The target was an aspartate/glutamate racemase family protein from Pseudomonas.

Target sequence: GVTDAGASTAMFLGHAYSVVTTLDRTVPLIEDRLKLSGLYDRCASVRASGLAVLELEEDPLRAVEAIVRQAELAVSQDKAEVICLGCGGMAGLDEQIRQRTGVPVVDGVTAAVTIAESLVRLGLSTSKVRTYATPRPKTIIGWPGRFGR

Starting antibody Fv, with VH and VL each numbered sequentially: VH: DVQLQESGPSLVKPSQTLSLTCSVTGDSVDSSLWSWIRKFPGNRLEYMGYVNVRGITTYNPSLKSRISITRDTSKNQYYLDLNSVTTEDTATYYCANSDFAYWGQGTLVTVSA VL: DIVLTQSPATLSVTPGNSVSLSCRASQSVALFLHWYQQKSHESPRLLIKAASTRLSGIPSRFSGSGSGTDFTLSINSVETEDFGMYFCQQTLTSISTFGGGTKLEIK

The two are predicted to dock like this:
Amino acid sequence: GVTDAGASTAMFLGHAYSVVTTLDRTVPLIEDRLKLSGLYDRCASVRASGLAVLELEEDPLRAVEAIVRQAELAVSQDKAEVICLGCGGMAGLDEQIRQRTGVPVVDGVTAAVTIAESLVRLGLSTSKVRTYATPRPKTIIGWPGRFGR
Amino acid sequence: DVQLQESGPSLVKPSQTLSLTCSVTGDSVDSSLWSWIRKFPGNRLEYMGYVNVRGITTYNPSLKSRISITRDTSKNQYYLDLNSVTTEDTATYYCANSDFAYWGQGTLVTVSA
Amino acid sequence: DIVLTQSPATLSVTPGNSVSLSCRASQSVALFLHWYQQKSHESPRLLIKAASTRLSGIPSRFSGSGSGTDFTLSINSVETEDFGMYFCQQTLTSISTFGGGTKLEIK
């Protein structure tokens, strides 16, 4: 659930993350939302599958394969330590990414926003504890659907 | 295109360690997941394990105490060590890439006295 | 472990006819089911990945279908070069498993 996903994103504390999504045209929207939330500094990259909307409609399984490859590249090339999925999960997709990359996988925007809000409340409420600003991806509830390239 | 080539001994004595090398071209061993698979006489395939992008390994539980998979990025190779072999380890050994689109040619390893 | 049961064990067919090979998983593997051909003295050749996605260079007479636990590889108008072993594989779990194979032989 959301609470479990929130605990998963605690790993953003001190780690670079990448967002992987399906549609290329959502990449700037994701980047803008991360910048507005103050989370972009820890974002190693935002990657998309490279598939057009029509290609995704014709063969949704190609999207799975492309997303997993982009997650691998995010870890190997962009040095991401966490993968945040910018799209609705398919059964087994997160496990495929974990197997291939060895890094945690989260529903990035929803989980990271939840965690960031929790850390701000805790840090801002105690004057004796140093407050860390963590990456806070936006909630992806209502994120624009998959878009073509 | 990715190419994989297994190398190593074709005959190993019982109780010894079977050691194989997979040489990779067309991709870097640290940018993907790399697998070892074996095929027994009688056409049974067994997935042995992998090393992933971060160098983390996962092994088939049936082999866990005997298997080791390692890699050397400077040589662009990854390796299989299988300890304490018996005649039941006689098989053709394959290396394969992450989505199994590319396999080595396979190397038959016979375990016998 | 996820057990993959392939049937039939052997399938004899006259070239030109169509066949279907079955792979049944002991529990759902979603779409993470793949089909291979292996001829004598060759490495396995991936034909279909993710249940239905044919790899580049694989003839269009090969197609895959199914999801969850029941999967089918279809070969429309079998050719003599199609003779050999066919395996299914699931990759949902960290340790992948293979089916026992179906031998396709020319009648």

Nothing here was measured at the bench: both the structures and the effects on binding were computed.

## Trial 1

We begin with VH Y50E and VL A50I, a large predicted loss against the starting design, our first reference. VH Tyr50 had only grazed target Gln99, while VL Ala50 had rested against target Leu61. The variant could not be placed reliably, so its contacts were unknown. Either the new charge or the added bulk may have disturbed the fit.

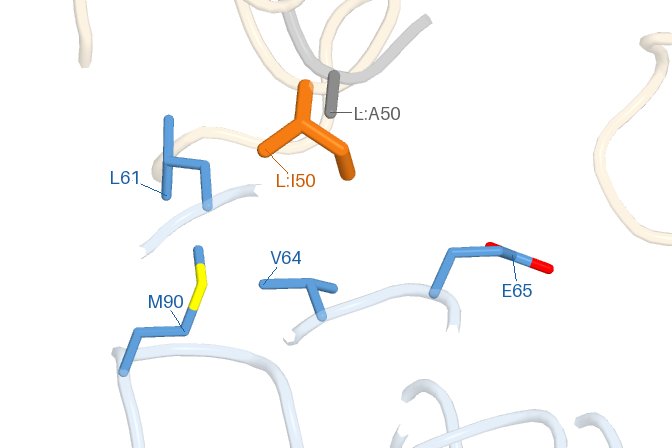
VL A50I, with the old side chain gray, the new one orange, and target Leu61, Val64, Glu65 and Met90 blue. Throughout, dashed lines are the polar contacts of just the one model drawn; the text follows the consensus of the predictions, so the two can differ.

## Trial 2

VH S31L with VH Y50H scored below the reference. VH Ser31 had brushed target Arg69, Glu72 and Ser76, a polar patch where a leucine side chain could offer no hydrogen bonds. But no dependable pose emerged, and the histidine could equally have been responsible.

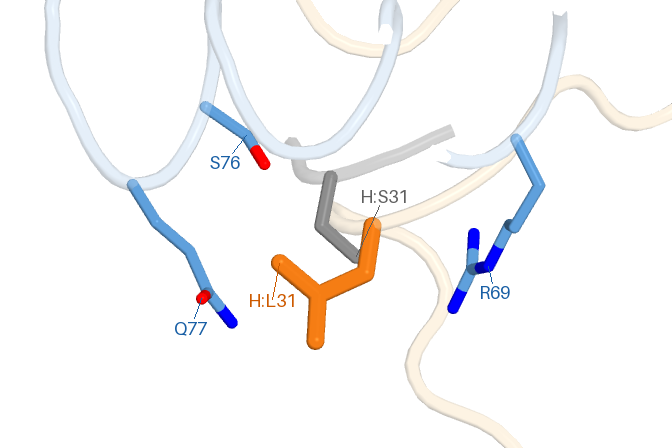
VH S31L beside target Arg69, Ser76 and Gln77.

## Trial 3

Next came VH D99S and VL T53S, a predicted gain. In CDR-L2, VL Thr53 had skimmed target Asp59 and Leu61, whereas serine hydrogen-bonded to Asp59, perhaps because its hydroxyl could turn more freely without the neighboring methyl. VH Ser99 touched target Arg100 as lightly as the aspartate had, and also grazed target Glu65, where removing a negative charge may have eased repulsion. Although VL Phe32 lost its packing against target Val64, both replacements were carried into the new reference.

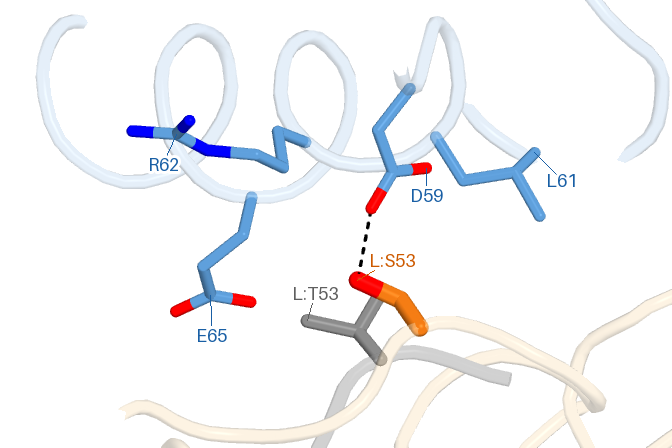
VL T53S with target Asp59, Leu61, Arg62 and Glu65.

## Trial 4

With VL K49R and VL L92Q, predicted binding was essentially unchanged. The framework residue VL Lys49 had leaned on target Glu65, close to the like charge of target Arg100. Arginine kept the Glu65 contact without that close approach. At VL 92, leucine and glutamine alike made only glancing contacts, including target Gln96 and Gln99. The reference stayed as it was.

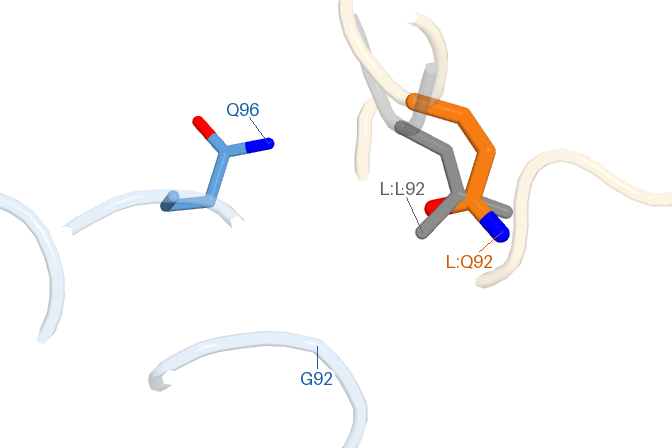
VL L92Q near target Gly92 and Gln96.

## Trial 5

The pair VH Y50I and VH N52L was predicted to bind far worse. In CDR-H2, VH Asn52 had hydrogen-bonded to the backbone of target Gln99 and lain against target Arg100. Leucine is similar in size but cannot make that side-chain bond. This was a plausible cause, though the pose was uncertain and the ring of VH Tyr50 had gone too.

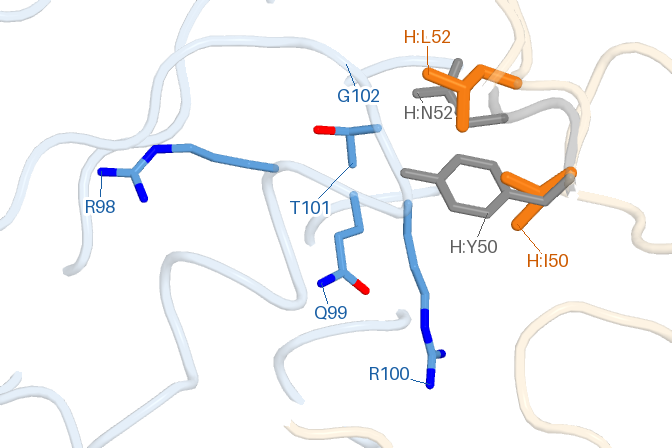
VH N52L and Y50I laid onto the reference pose, near target Gln99, Arg100 and Thr101.

## Trial 6

VH Y50F together with VL L92S scored far below the reference. Both original residues had made only faint contact around target Gln99, and the variant had no trustworthy placement. The contacts did not explain why losing a hydroxyl and trading leucine for serine should cost so much.

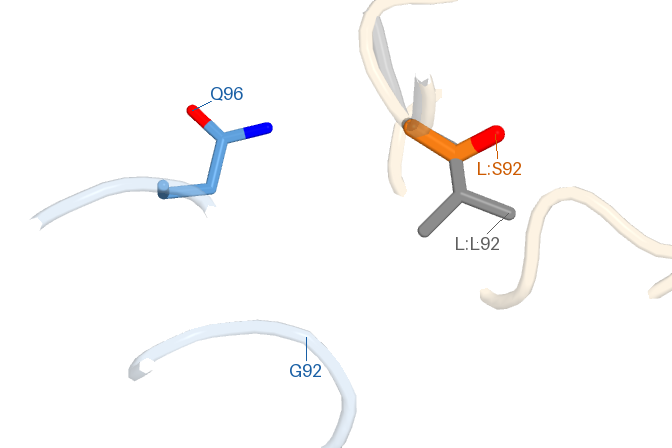
VL L92S alongside target Gly92 and Gln96.

## Trial 7

Now to CDR-L1, where VL A30S and VL F32Q were expected to reduce affinity sharply. VL Ala30 had no lasting contact with the target, but VL Phe32 had lain against target Gly92 and Gln96. Glycine leaves room for a flat ring to approach the backbone, and a flexible, polar glutamine may have covered that surface poorly. No reliable pose was available to confirm this.

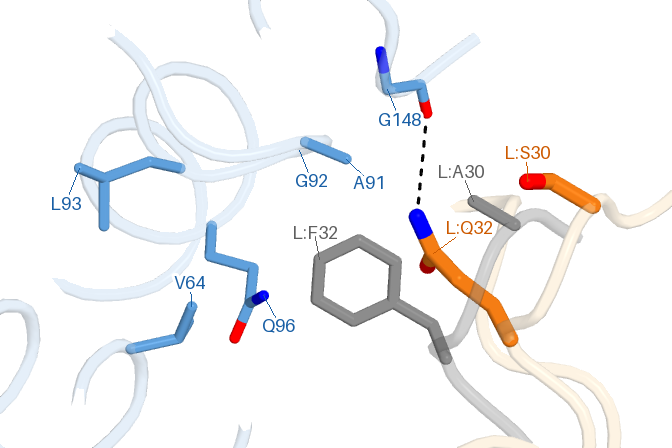
VL F32Q and A30S with target Val64, Gly92, Leu93 and Gln96.

## Trial 8

Combining VH I56V, VL L92F and VL S94Y brought a large predicted loss. VH Ile56 and VL Leu92 had scarcely met the target, whereas VL Ser94 had nestled against target Gln99 and hydrogen-bonded to it. The new contacts could not be established, but the added rings may have crowded CDR-L3 and displaced that bond.

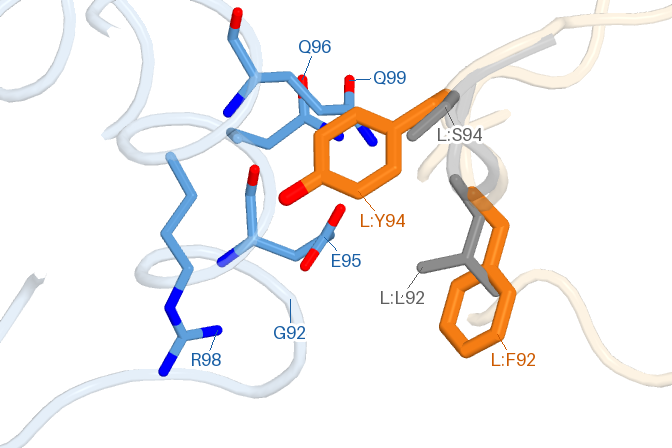
VL S94Y and L92F overlaid on the reference pose, beside target Glu95, Gln96 and Gln99.

## Trial 9

A variant carrying VH S31K and VL F32M was predicted to bind much worse. The backbone of VH Ser31 had hydrogen-bonded to target Arg69, so lysine may have brought like charges together. Methionine kept VL 32 hydrophobic but gave up the flat face that had met target Gly92 and Gln96. With the pose unresolved, either explanation remained possible.

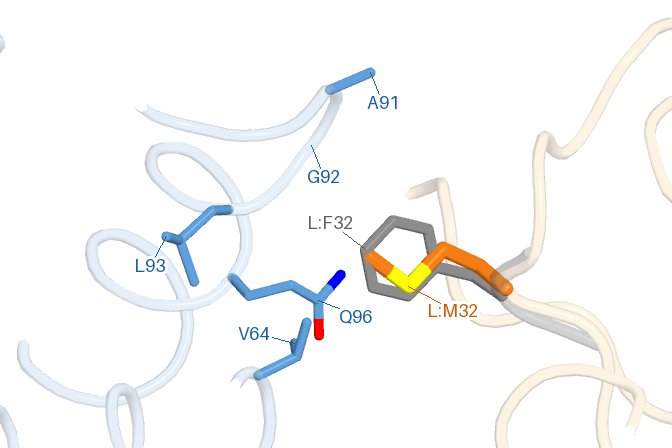
VL F32M set onto the reference pose, with target Val64, Gly92 and Gln96.

## Trial 10

VH S32F and VL S94Y scored far below the reference. VH Ser32 had hydrogen-bonded to target Glu72, and VL Ser94 to target Gln99. Phenylalanine has no hydroxyl, and tyrosine holds its own much farther out. The variant found no convincing pose, suggesting that at least one of these sites needed a small polar residue.

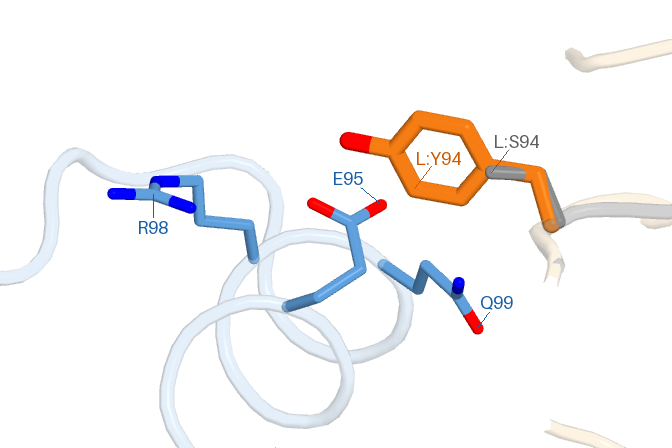
VL S94Y superimposed on the reference pose, near target Glu95, Arg98 and Gln99.

## Trial 11

Together, VH S31N and VL F32W were expected to enhance affinity. VH Asn31 kept the backbone bond to target Arg69, while its longer side chain reached target Leu73 and hydrogen-bonded to target Ser76. VL Trp32 still covered target Gly92 and Gln96, but also spread over target Val64, Met90 and Leu93. It hydrogen-bonded to the backbone of target Ala91 as well, which an indole NH can do and a phenyl ring cannot.

Elsewhere, VH Leu33 gained a backbone bond to target Glu72, and VL Leu31 shifted from target Leu61 to Met90. VL Ala50 let go of target Leu61, and VL Ser94 lost its bond to target Gln99. Both replacements entered the reference, though their contributions could not be separated.

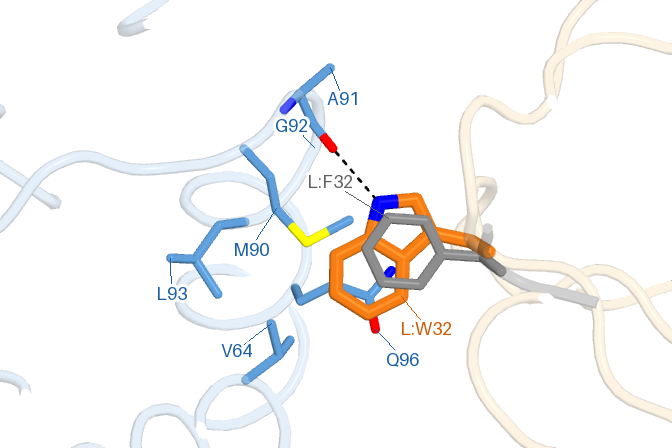
VL F32W among target Val64, Met90, Ala91, Gly92, Leu93 and Gln96.

## Trial 12

A large predicted loss followed VH V53Y and VL W32N. VH Val53 had sat among target Glu72, Val75, Ser76 and Thr101, its backbone bonded to that of target Arg100. Tyrosine may have been too large for that niche, while asparagine was probably too small and polar for the patch under VL Trp32. The variant's own contacts remained uncertain.

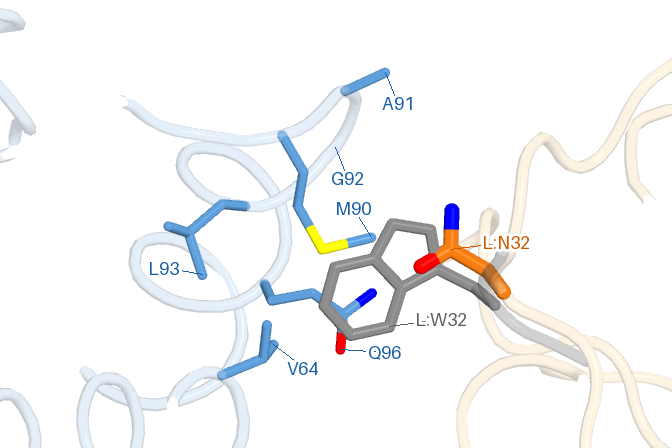
VL W32N laid onto the reference pose, with target Val64, Met90, Leu93 and Gln96.

## Trial 13

In CDR-H1, VH N31I and VH L33W were expected to reduce affinity greatly. Isoleucine lacks the amide with which VH Asn31 had bonded to target Ser76. VH Leu33 had fitted against target Arg100 with its backbone bonded to target Glu72, and tryptophan may have overfilled that space. No credible pose distinguished these possibilities.

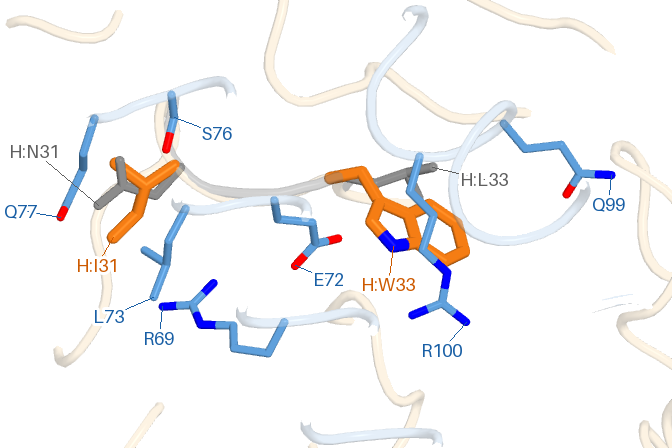
VH N31I and L33W with target Arg69, Glu72, Ser76 and Arg100.

## Trial 14

With VH I56Q, VL L31G and VL L55V, the design scored above the reference. VH Gln56 grazed target Gly102 just as isoleucine had, and neither residue at VL 55 held a steady target contact. VL Leu31 had pressed against target Met90; glycine hardly reached it, and VL Ala50 packed there instead. Meanwhile, VH Arg54 lost its packing against target Thr101, and VL Leu92 its backbone bond to target Gln99. Removing bulk may have let the VL loops settle, but the contacts offered no clear explanation. All three replacements were kept.

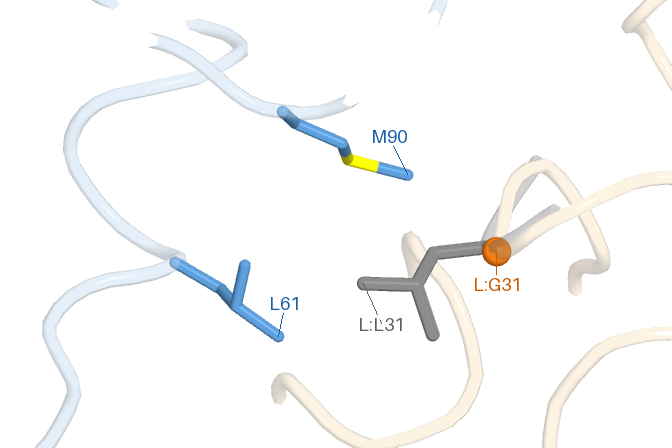
VL L31G beside target Leu61 and Met90.

## Trial 15

The combination of VH D27E, VH Y50V and VH S98Y was predicted to bind far worse. VH Asp27 had formed a salt bridge with target Arg69, and glutamate preserved the charge but lengthened the reach. VH Ser98 had hydrogen-bonded to target Glu72 and Arg100, an arrangement that tyrosine probably could not reproduce. The pose was unreliable, and losing VH Tyr50 may also have mattered.

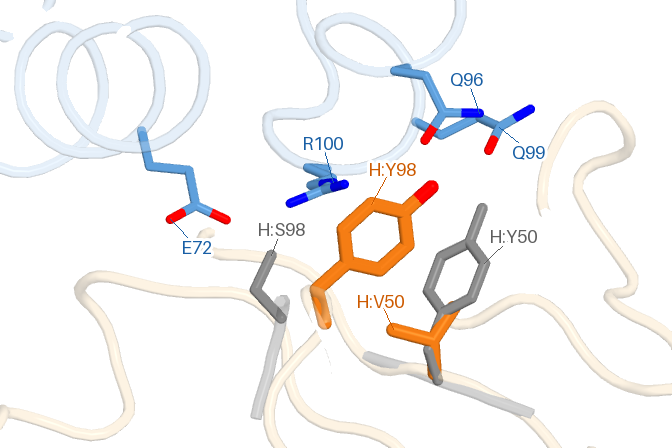
VH S98Y and Y50V overlaid on the reference pose, near target Glu72, Gln96, Gln99 and Arg100.

## What the predictions favored

The best design came from trial 14 and was predicted to bind far better than the start. It carried VH S31N, I56Q and D99S, with VL L31G, F32W, T53S and L55V.

Final sequence: VH: DVQLQESGPSLVKPSQTLSLTCSVTGDSVDNSLWSWIRKFPGNRLEYMGYVNVRGQTTYNPSLKSRISITRDTSKNQYYLDLNSVTTEDTATYYCANSSFAYWGQGTLVTVSA VL: DIVLTQSPATLSVTPGNSVSLSCRASQSVAGWLHWYQQKSHESPRLLIKAASSRVSGIPSRFSGSGSGTDFTLSINSVETEDFGMYFCQQTLTSISTFGGGTKLEIK

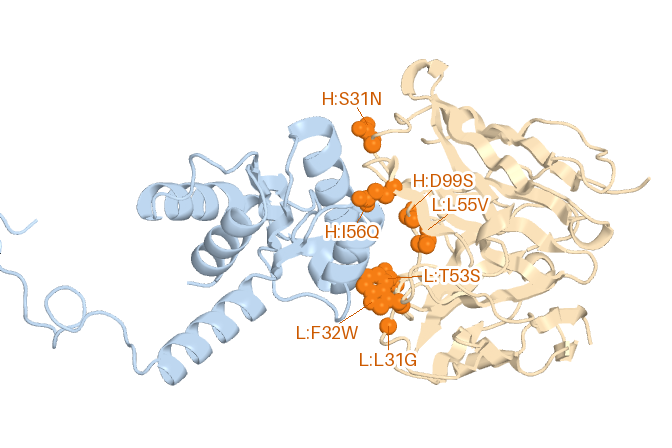
The final complex, with the target pale blue, the binder pale orange, and side chains that differ from the start as orange spheres.

So what did this target want? On VL, the predictions favored a broad aromatic residue with a hydrogen-bond donor at 32, covering target Val64 and the stretch from Met90 to Leu93. Around it sat small residues at VL 31 and 50, a serine at VL 53 for target Asp59, and a positive side chain at VL 49 for target Glu65.

On VH, they favored compact polar residues: Asp27 for target Arg69, Asn31 for target Ser76, Ser32 and Ser98 for target Glu72, Asn52 for the backbone of target Gln99, and a neutral Ser99 beside target Glu65. Modest hydrophobic side chains at VH 33 and 53 supplied packing against target Arg100 and Val75, respectively.

The predictions argued against removing the ring at VL 32, or introducing one at VH 32, 33, 53 or 98 or at VL 94. Every variant that replaced VH Tyr50 also scored lower, despite its faint contact, perhaps because it supported the antibody's own loops. Since replacements always came in groups, these preferences remained inferences about each position.